# Nanobody design against a Lentibacillus MaoC-like dehydratase domain

The target is a Lentibacillus protein annotated as containing an N-terminal MaoC-like dehydratase domain; the sequence used may be a single domain of it.

Target: MNESREVVMTAEWVRQYAQSIEAPLTQVNGNYIAPPTMIMLFWQLFDSWKQEDRFLLHVKQTYHYVCPITSDMTLDCTLTLKKQRKVGSDEYKVYLLTCFYQHEIIATAKTTLMIPGE

Starting nanobody: QVKLEESGGGSVQTGGSLRLTCAASGRTDSIKQVGWFRQAPGKEREFVSGIQLLPVVRGYADSVKGRFTISRDNAKNTVDLQMNSLKPEDTAIYYCAASTSFQFVTGASGYDYWGQGTQVTVSS

Backbone model:
């Protein structure tokens, strides 16, 4: 397992994020549901992708949730480079952000980046 | 104008535990992150663990994950590193450091303030 971060989904942080994107703030069993896009904020918590000093284009994004992320969960999150390939002069990197709750995967986000050729 | 003071270092046997405390004073409102680094003789300082204060995020070096726990006491303005299951390779000077970066950083160059260090020695 590469880089990992333990992320505490405080109610305050979930509220602040939902407000910033004008998303409704809904609850399950007294805990706020994090808007599905919130896990993309976790990219700032990892270093390995930042070692690339060439220009990067964000070309594809997908999400998969097993269950909603709620406030007061503590998540173990990893960011892993899954694929790297060249198509012509362009290079593609596919990263997988994986969020675990209590040792079970509950969400993933797959991000495809492209490095244009010269 | 930020001071960091480490405490709790000392000597223990393999398998023992120590708790390090980092107390921050001065103009601490700009601090976004506190980290622990260590330096063994002849080696570069290495990241051990860090805690971002808002949002709350904890990170650990692979070599200490599962054995060390970083925590914050908001009332005392301290950050603790609980070190369990200590091994001889954990022997080092441990430094507390603070960063004003809005990103979670693990490199020493991303930390703006440093403590003087505390010795941790783990014997066989």
């Amino acid at each position: 397992m590469n880089e990992s971060r333990e992320v505490v989904m405080t109610a305050e942080w979930v509220r602040q994020y939902a407000q910033s994107i004008e998303a409704p703030l809904t609850q399950v069993n007294g805990n706020y549901i994090a808007p599905p896009t919130m896990i993309m904020l976790f990219w700032q918590l990892f270093d390995s992708w930042k070692q690339e000093d060439r220009f990067l284009l964000h070309v594809k994004q997908t999400y998969h949730y097993v269950c909603p992320i709620t406030s007061d969960m503590t998540l173990d999150c990893t960011l892993t480079l899954k694929k790297q390939r060249k198509v012509g002069s362009d290079e593609y990197k596919v990263y997988l952000l994986t969020c675990f709750y209590q040792h079970e995967i509950i969400a993933t986000a797959k991000t495809t980046l492209m490095i244009p050729g010269e | 104008q930020v001071k960091l003071e480490e405490s709790g270092g000392g000597s223990v046997q393999t398998g023992g535990s120590l708790r390090l405390t980092c107390a921050a004073s001065g103009r601490t409102d700009s601090i976004k992150q506190v980290g622990w680094f260590r330096q063994a003789p002849g080696k570069e300082r290495e990241f051990v663990s860090g805690i971002q204060l808002l949002p709350v995020v904890r990170g650990y070096a692979d070599s200490v994950k599962g054995r060390f726990t970083i925590s914050r006491d908001n009332a005392k303005n301290t950050v603790d590193l609980q070190m369990n299951s200590l091994k001889p390779e954990d022997t080092a000077i441990y430094y507390c450091a603070a960063s004003t970066s809005f990103q979670f950083v693990t490199g020493a160059s991303g930390y703006d303030y440093w403590g003087q260090g505390t010795q941790v020695t783990v014997s066989s």

The site spans a target strand, Ser4 to Val8, and helical residues including Trp13, Leu45, Asp47 and Lys50. The nanobody's CDR2 runs along the strand, while CDR3 reaches the helical side. Numbering is sequential along each chain, with no antibody scheme applied. All structures and binding effects here are computed predictions, not measurements.

## 1. Phe104Tyr

The binder's Phe104 rests against target Arg5 and Leu45. With Phe104Tyr, the modelled interface deteriorates sharply, leaving no reliable pose. The added hydroxyl may be hard to accommodate there.

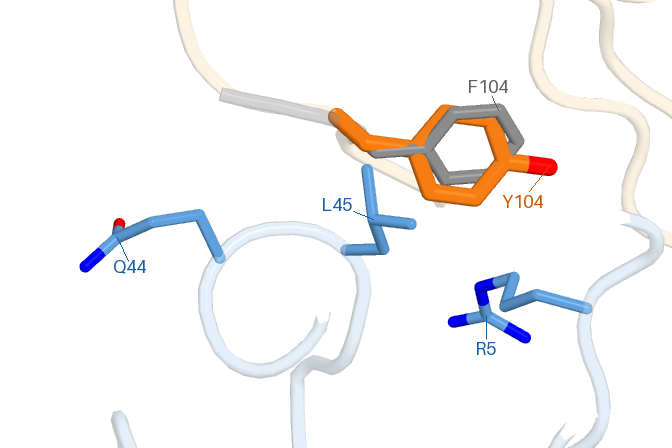
Phe104Tyr near target Arg5, Gln44 and Leu45, with the old side chain gray, the new one orange and target residues blue. The close-ups each come from a single predicted structure, whose polar contacts are dashed; only those that persist from model to model count as bonds in the text.

## 2. Val57Ile, Gln103Ala, Phe104Trp

Binder Val57 and Phe104 both contact target Arg5 and Leu45, and Gln103 hydrogen-bonds to target Lys50. Together, the substitutions are expected to reduce affinity greatly. The pose becomes uncertain, possibly through crowding and loss of the Gln103 amide.

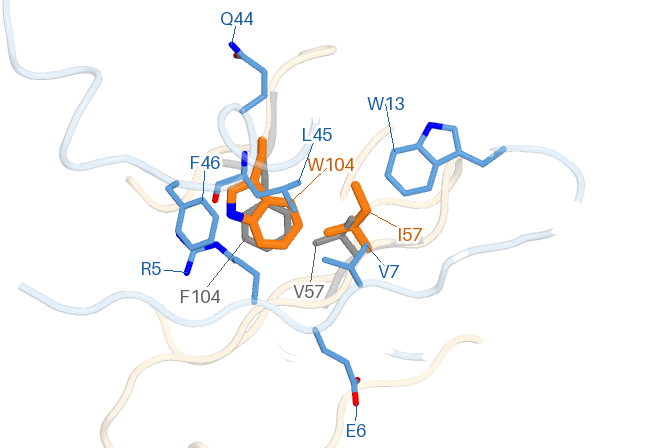
Val57Ile and Phe104Trp near target Arg5, Val7 and Leu45.

## 3. Pro55Gly, Val56Trp

Binder Pro55 lies against target Trp13, while Val56 contacts target Val8 and pairs with its backbone. The modelled interaction gets much weaker, with no dependable placement. Either a looser loop or the bulky indole could disturb the pairing.

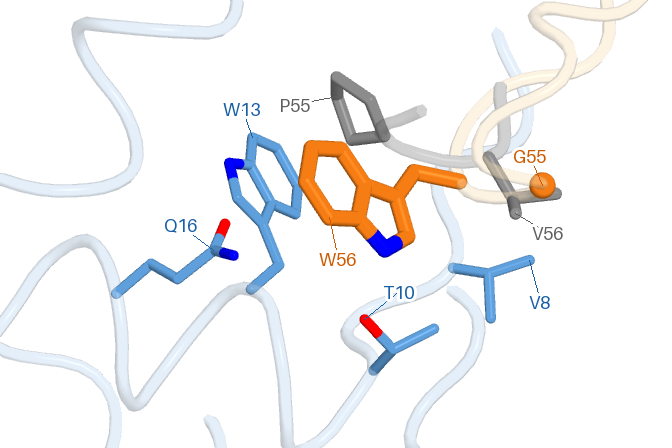
Pro55Gly and Val56Trp, overlaid on the earlier pose, near target Val8 and Trp13.

## 4. Gln52Ile, Val57His, Arg58Gly

Binder Gln52 grazes target Leu45, Val57 contacts Arg5 and Leu45, and Arg58 holds target Glu6 through a backbone hydrogen bond and a salt bridge. The modelled interface deteriorates badly, and no clear pose emerges. Glycine cannot form the salt bridge, though the other substitutions may also contribute.

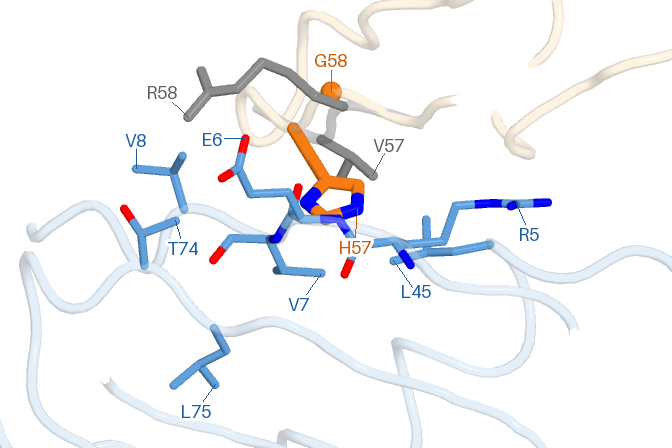
Val57His and Arg58Gly, overlaid on the earlier pose, near target Arg5, Glu6 and Leu45.

## 5. Gly59Leu, Phe104Lys, Thr106Tyr

Binder Gly59 skims target Ser4 and Arg5, Phe104 contacts Arg5 and Leu45, and Thr106 hydrogen-bonds to target Asp47. This candidate is expected to reduce affinity substantially and lacks a trustworthy pose. Lysine near Arg5 and added bulk near Asp47 are both plausible causes.

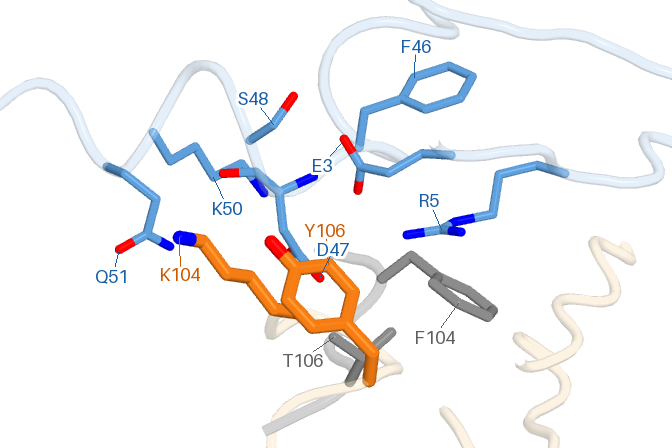
Phe104Lys and Thr106Tyr, overlaid on the earlier pose, near target Arg5, Asp47 and Lys50.

## 6. Phe104His, Val105Leu

Binder Phe104 sits against target Arg5 and Leu45, while Val105 only brushes Asp47. The modelled interaction gets much stronger, and this candidate becomes the running best.

Leu105 now lies against Arg5 and hydrogen-bonds to Asp47 through its backbone. His104 lightly contacts Asp47 and Lys50, and binder Gln103 loses its bond to Lys50. The loop appears to resettle with leucine covering the arginine's aliphatic stem, but neither substitution is tested alone.

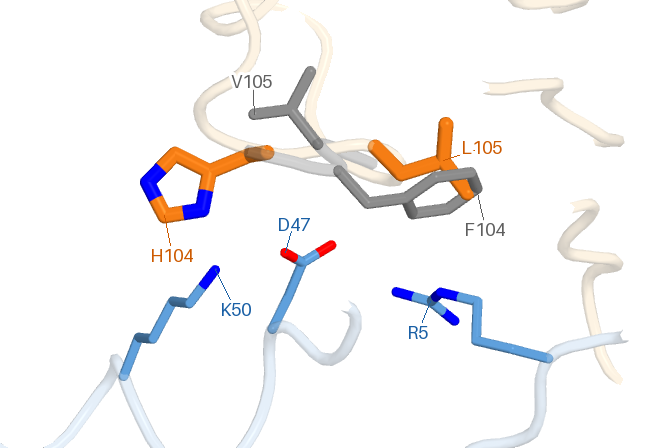
Phe104His and Val105Leu near target Arg5, Asp47 and Lys50, with the old binder overlaid on the new pose.

## 7. Arg58Gly

Binder Arg58 makes a backbone hydrogen bond and a salt bridge with target Glu6. Arg58Gly alone makes the modelled interaction far weaker and the pose unreliable. It removes the charge pair and probably loosens the paired backbone too.

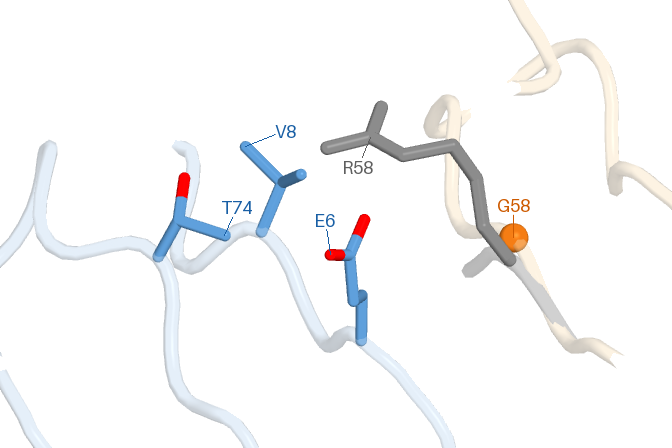
Arg58Gly, overlaid on the earlier pose, near target Glu6, Val8 and Thr74.

## 8. Pro55Asp, Val56Phe, Phe102His

Binder Pro55 meets target Trp13, Val56 pairs with Val8, and Phe102 grazes Gln44. The modelled interface deteriorates severely, with no settled pose. Aspartate seems a poor partner for the Trp13 ring, although its effect cannot be separated from the others.

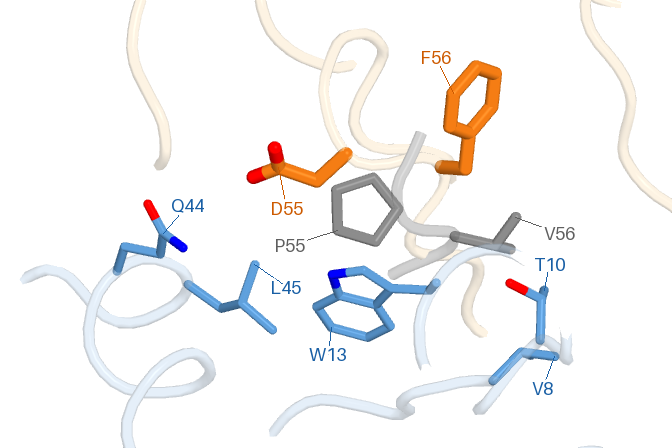
Pro55Asp and Val56Phe near target Val8, Trp13 and Leu45.

## 9. Val57Ile

Binder Val57 nestles against target Arg5 and Leu45. Val57Ile is expected to reduce affinity sharply, and the binder is no longer placed with confidence. That one extra carbon costs so much suggests sensitivity to side-chain shape.

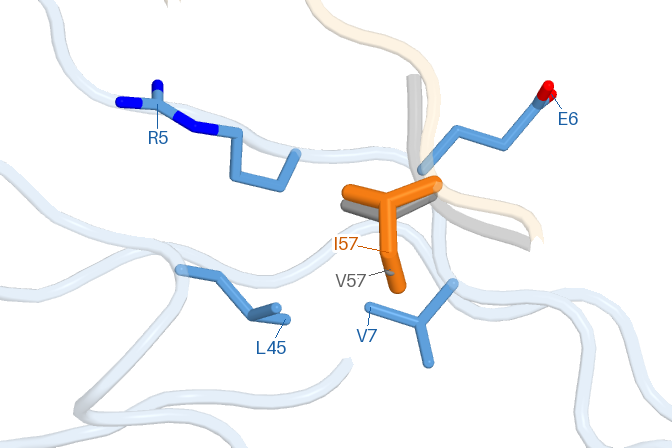
Val57Ile near target Arg5, Val7 and Leu45.

## 10. Val57Asp

Val57Asp puts a carboxylate where the binder's valine meets target Arg5 and Leu45. The modelled interaction gets much weaker, without a credible pose. Burying charge beside Leu45 probably outweighs any attraction to Arg5.

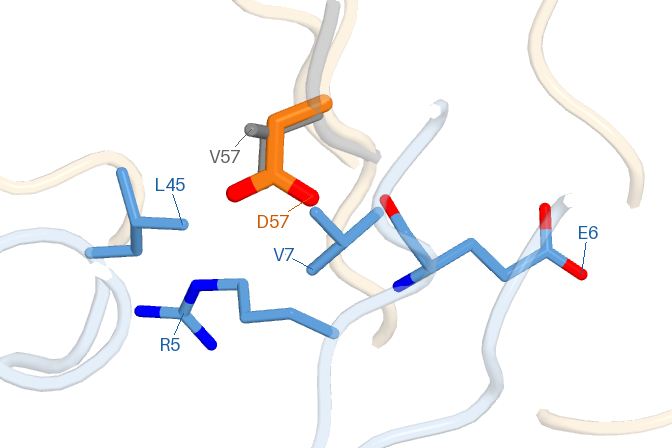
Val57Asp, overlaid on the earlier pose, near target Arg5, Glu6 and Leu45.

## 11. Leu105Gly, Thr106Asn

Binder Leu105 covers target Arg5, and both it and Thr106 hydrogen-bond to Asp47. The modelled interface deteriorates markedly, and the pose is left in doubt. Losing leucine's packing or threonine's hydroxyl could unseat this part of CDR3.

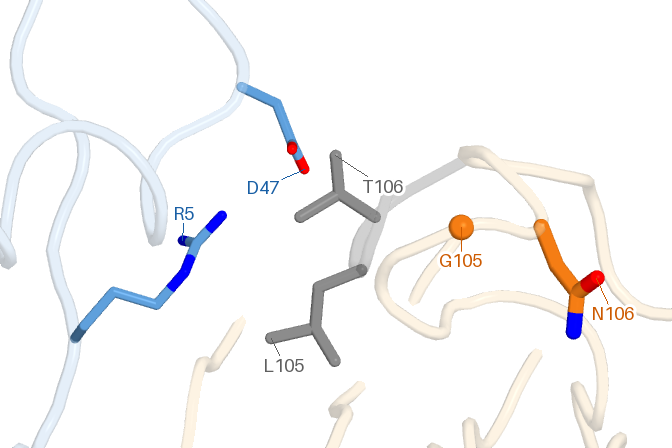
Leu105Gly and Thr106Asn, overlaid on the earlier pose, near target Arg5 and Asp47.

## 12. Leu53Phe

Binder Leu53, in CDR2, has no consistent contact with the target. Leu53Phe is expected to enhance affinity and joins the running best. Phe53 makes no consistent contact either, so the contacts do not explain the gain; it might support the loop from within.

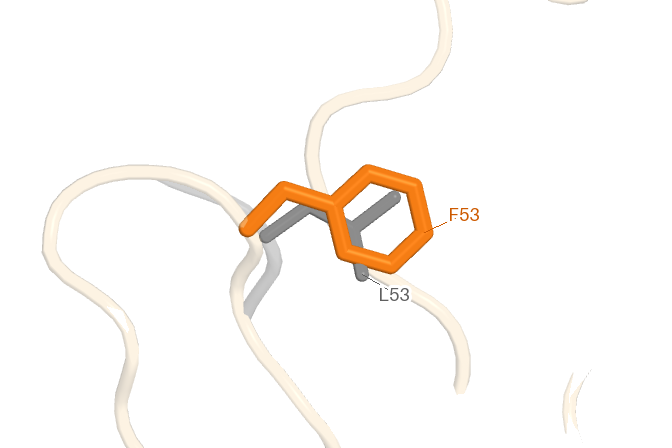
Leu53Phe, with no target residue close enough to be drawn.

## 13. Val57Ser, Arg58Lys

Binder Val57 contacts target Arg5 and Leu45, and Arg58 pairs with Glu6. The modelled interaction gets weaker. Lys58 keeps the backbone bond and salt bridge, Ser57 touches Val7 and Leu45 but leaves Arg5, and binder Pro55 gains contact with Leu45. Serine's smaller nonpolar surface may be the cost, though lysine could share responsibility.

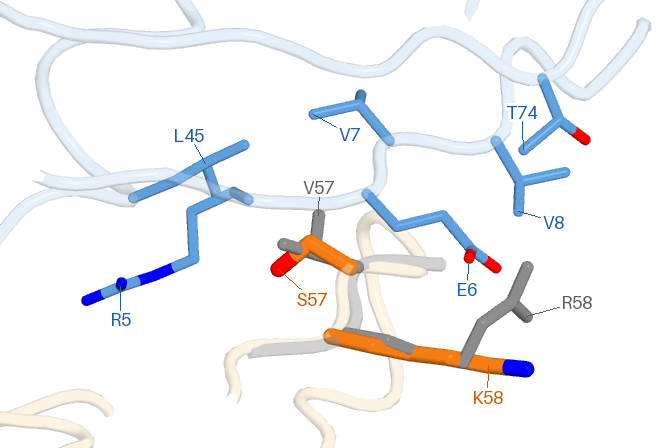
Val57Ser and Arg58Lys near target Arg5, Glu6, Val7 and Leu45.

## 14. Val56Arg, Gly59Ser, Leu105Val

Binder Val56 pairs with target Val8, Gly59 skims Ser4 and Arg5, and Leu105 engages Arg5 and Asp47. A large drop in affinity is predicted. Yet each new residue keeps its predecessor's contacts, and binder Arg58 adds packing against Glu6, so the contacts leave this result unexplained.

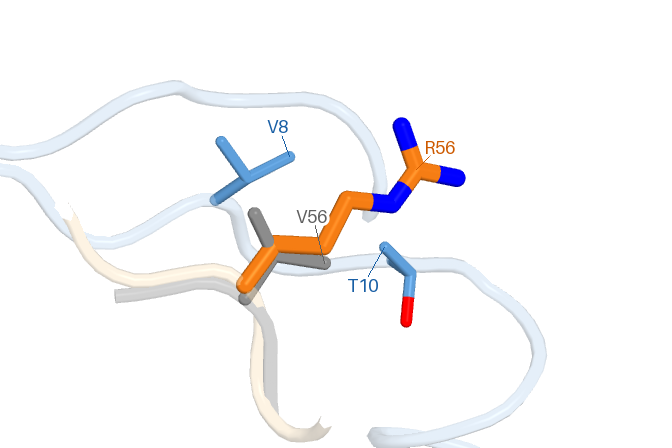
Val56Arg near target Val8 and Thr10.

## 15. Val57His, Phe102Ala, Gln103Arg

Binder Val57 contacts target Arg5 and Leu45, while Phe102 and Gln103 lightly touch Gln44 and Lys50, respectively. The modelled interface deteriorates. His57 keeps valine's partners and adds Val7, and binder Pro55 and Arg58 gain packing, but Ala102 and Arg103 make no lasting contact. The loss may lie in CDR3, and size alone evidently does not decide what position 57 can hold.

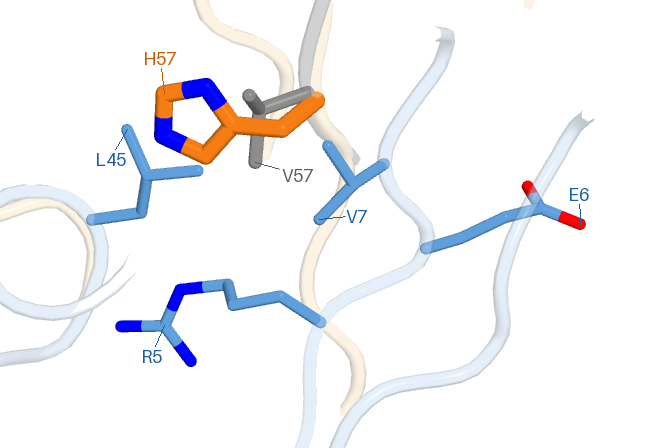
Val57His near target Arg5, Val7 and Leu45.

## 16. Pro55Trp

Binder Pro55 rests on target Trp13. With Pro55Trp, the modelled interaction gets far weaker and no convincing pose remains. Proline's compact ring and backbone constraint probably both matter, as candidates with glycine or aspartate here also lose the pose.

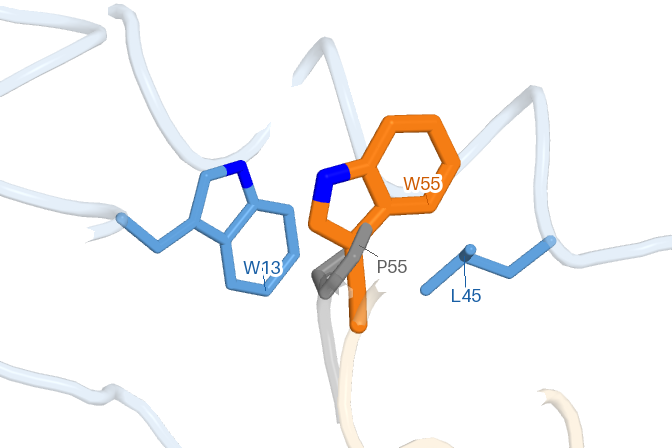
Pro55Trp near target Trp13 and Leu45.

## 17. Gln52Leu, Val56Ile, Ser101Asn

Binder Gln52 grazes target Leu45, Val56 pairs with Val8, and Ser101 has no regular target contact. The modelled interface improves, and all three substitutions enter the running best.

The new residues keep the same partners, while binder Val57 gains contact with target Val7 and Gln103 forms a backbone hydrogen bond to Lys50. Isoleucine preserves the β-branching that suits strand pairing, and leucine may suit Leu45 better than glutamine does, but none can be credited individually.

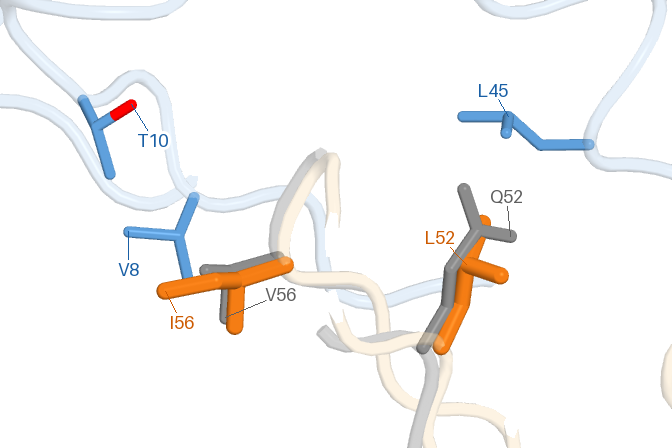
Gln52Leu and Val56Ile near target Val8, Thr10 and Leu45.

## 18. Val57Leu

Binder Val57 now contacts target Arg5, Val7 and Leu45. Val57Leu is expected to reduce affinity heavily and gives no reliable pose. As with isoleucine, being nonpolar seems insufficient without valine's shape.

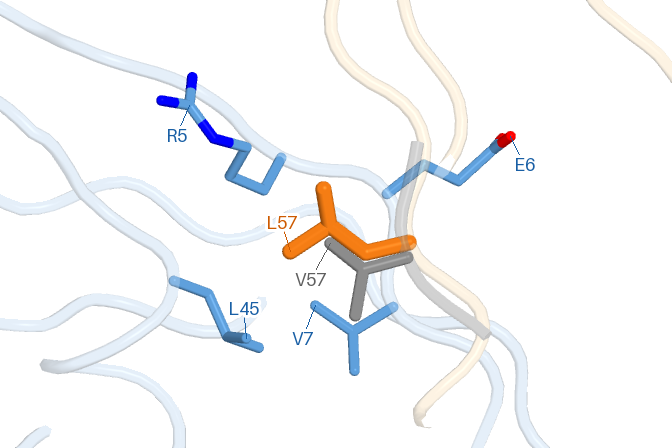
Val57Leu near target Arg5, Val7 and Leu45.

## The resulting design and what the target favors

The best design overall is candidate 17, carrying Gln52Leu, Leu53Phe, Val56Ile, Ser101Asn, Phe104His and Val105Leu. Its modelled interaction is much stronger than the starting nanobody's, and its interface is predicted with confidence.

Final nanobody: QVKLEESGGGSVQTGGSLRLTCAASGRTDSIKQVGWFRQAPGKEREFVSGILFLPIVRGYADSVKGRFTISRDNAKNTVDLQMNSLKPEDTAIYYCAASTNFQHLTGASGYDYWGQGTQVTVSS

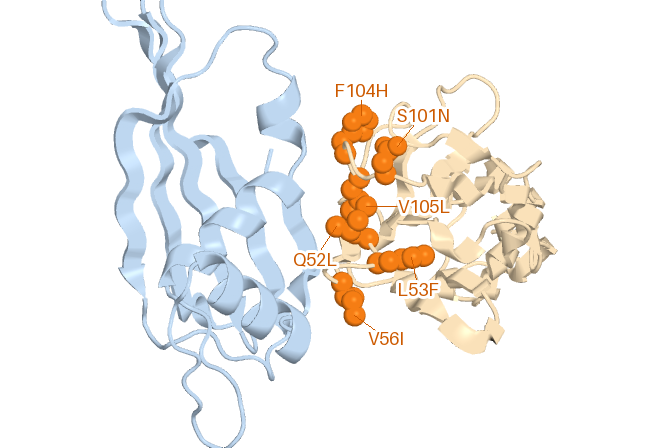
The whole final complex, with the target pale blue, the binder pale orange and side chains that differ from the start as orange spheres.

The predictions favor a CDR2 that pairs backbone to backbone with target Glu6 and Val8. They prefer binder Pro55 against Trp13, a β-branched residue at 56 against Val8, valine at 57 among Arg5, Val7 and Leu45, and a positive side chain at 58 for Glu6, with arginine best supported. Phenylalanine at 53 helps without steadily touching the target, and framework Lys65 hydrogen-bonds to target Ser4.

In CDR3, the favored arrangement sets Phe102 against target Gln44 and Leu45, His104 against Asp47, and Leu105 over Arg5. Hydrogen bonds link Leu105 and Thr106 to Asp47, and Gln103 to Lys50. These preferences come from combined substitutions, so individual roles are less certain.

The predictions argue against replacing Pro55 or Val57, even conservatively at 57, and against glycine at 58 or tyrosine at 104. Aromatics or arginine at 56, and smaller residues at 105, also warrant caution, although they are only tried alongside other substitutions.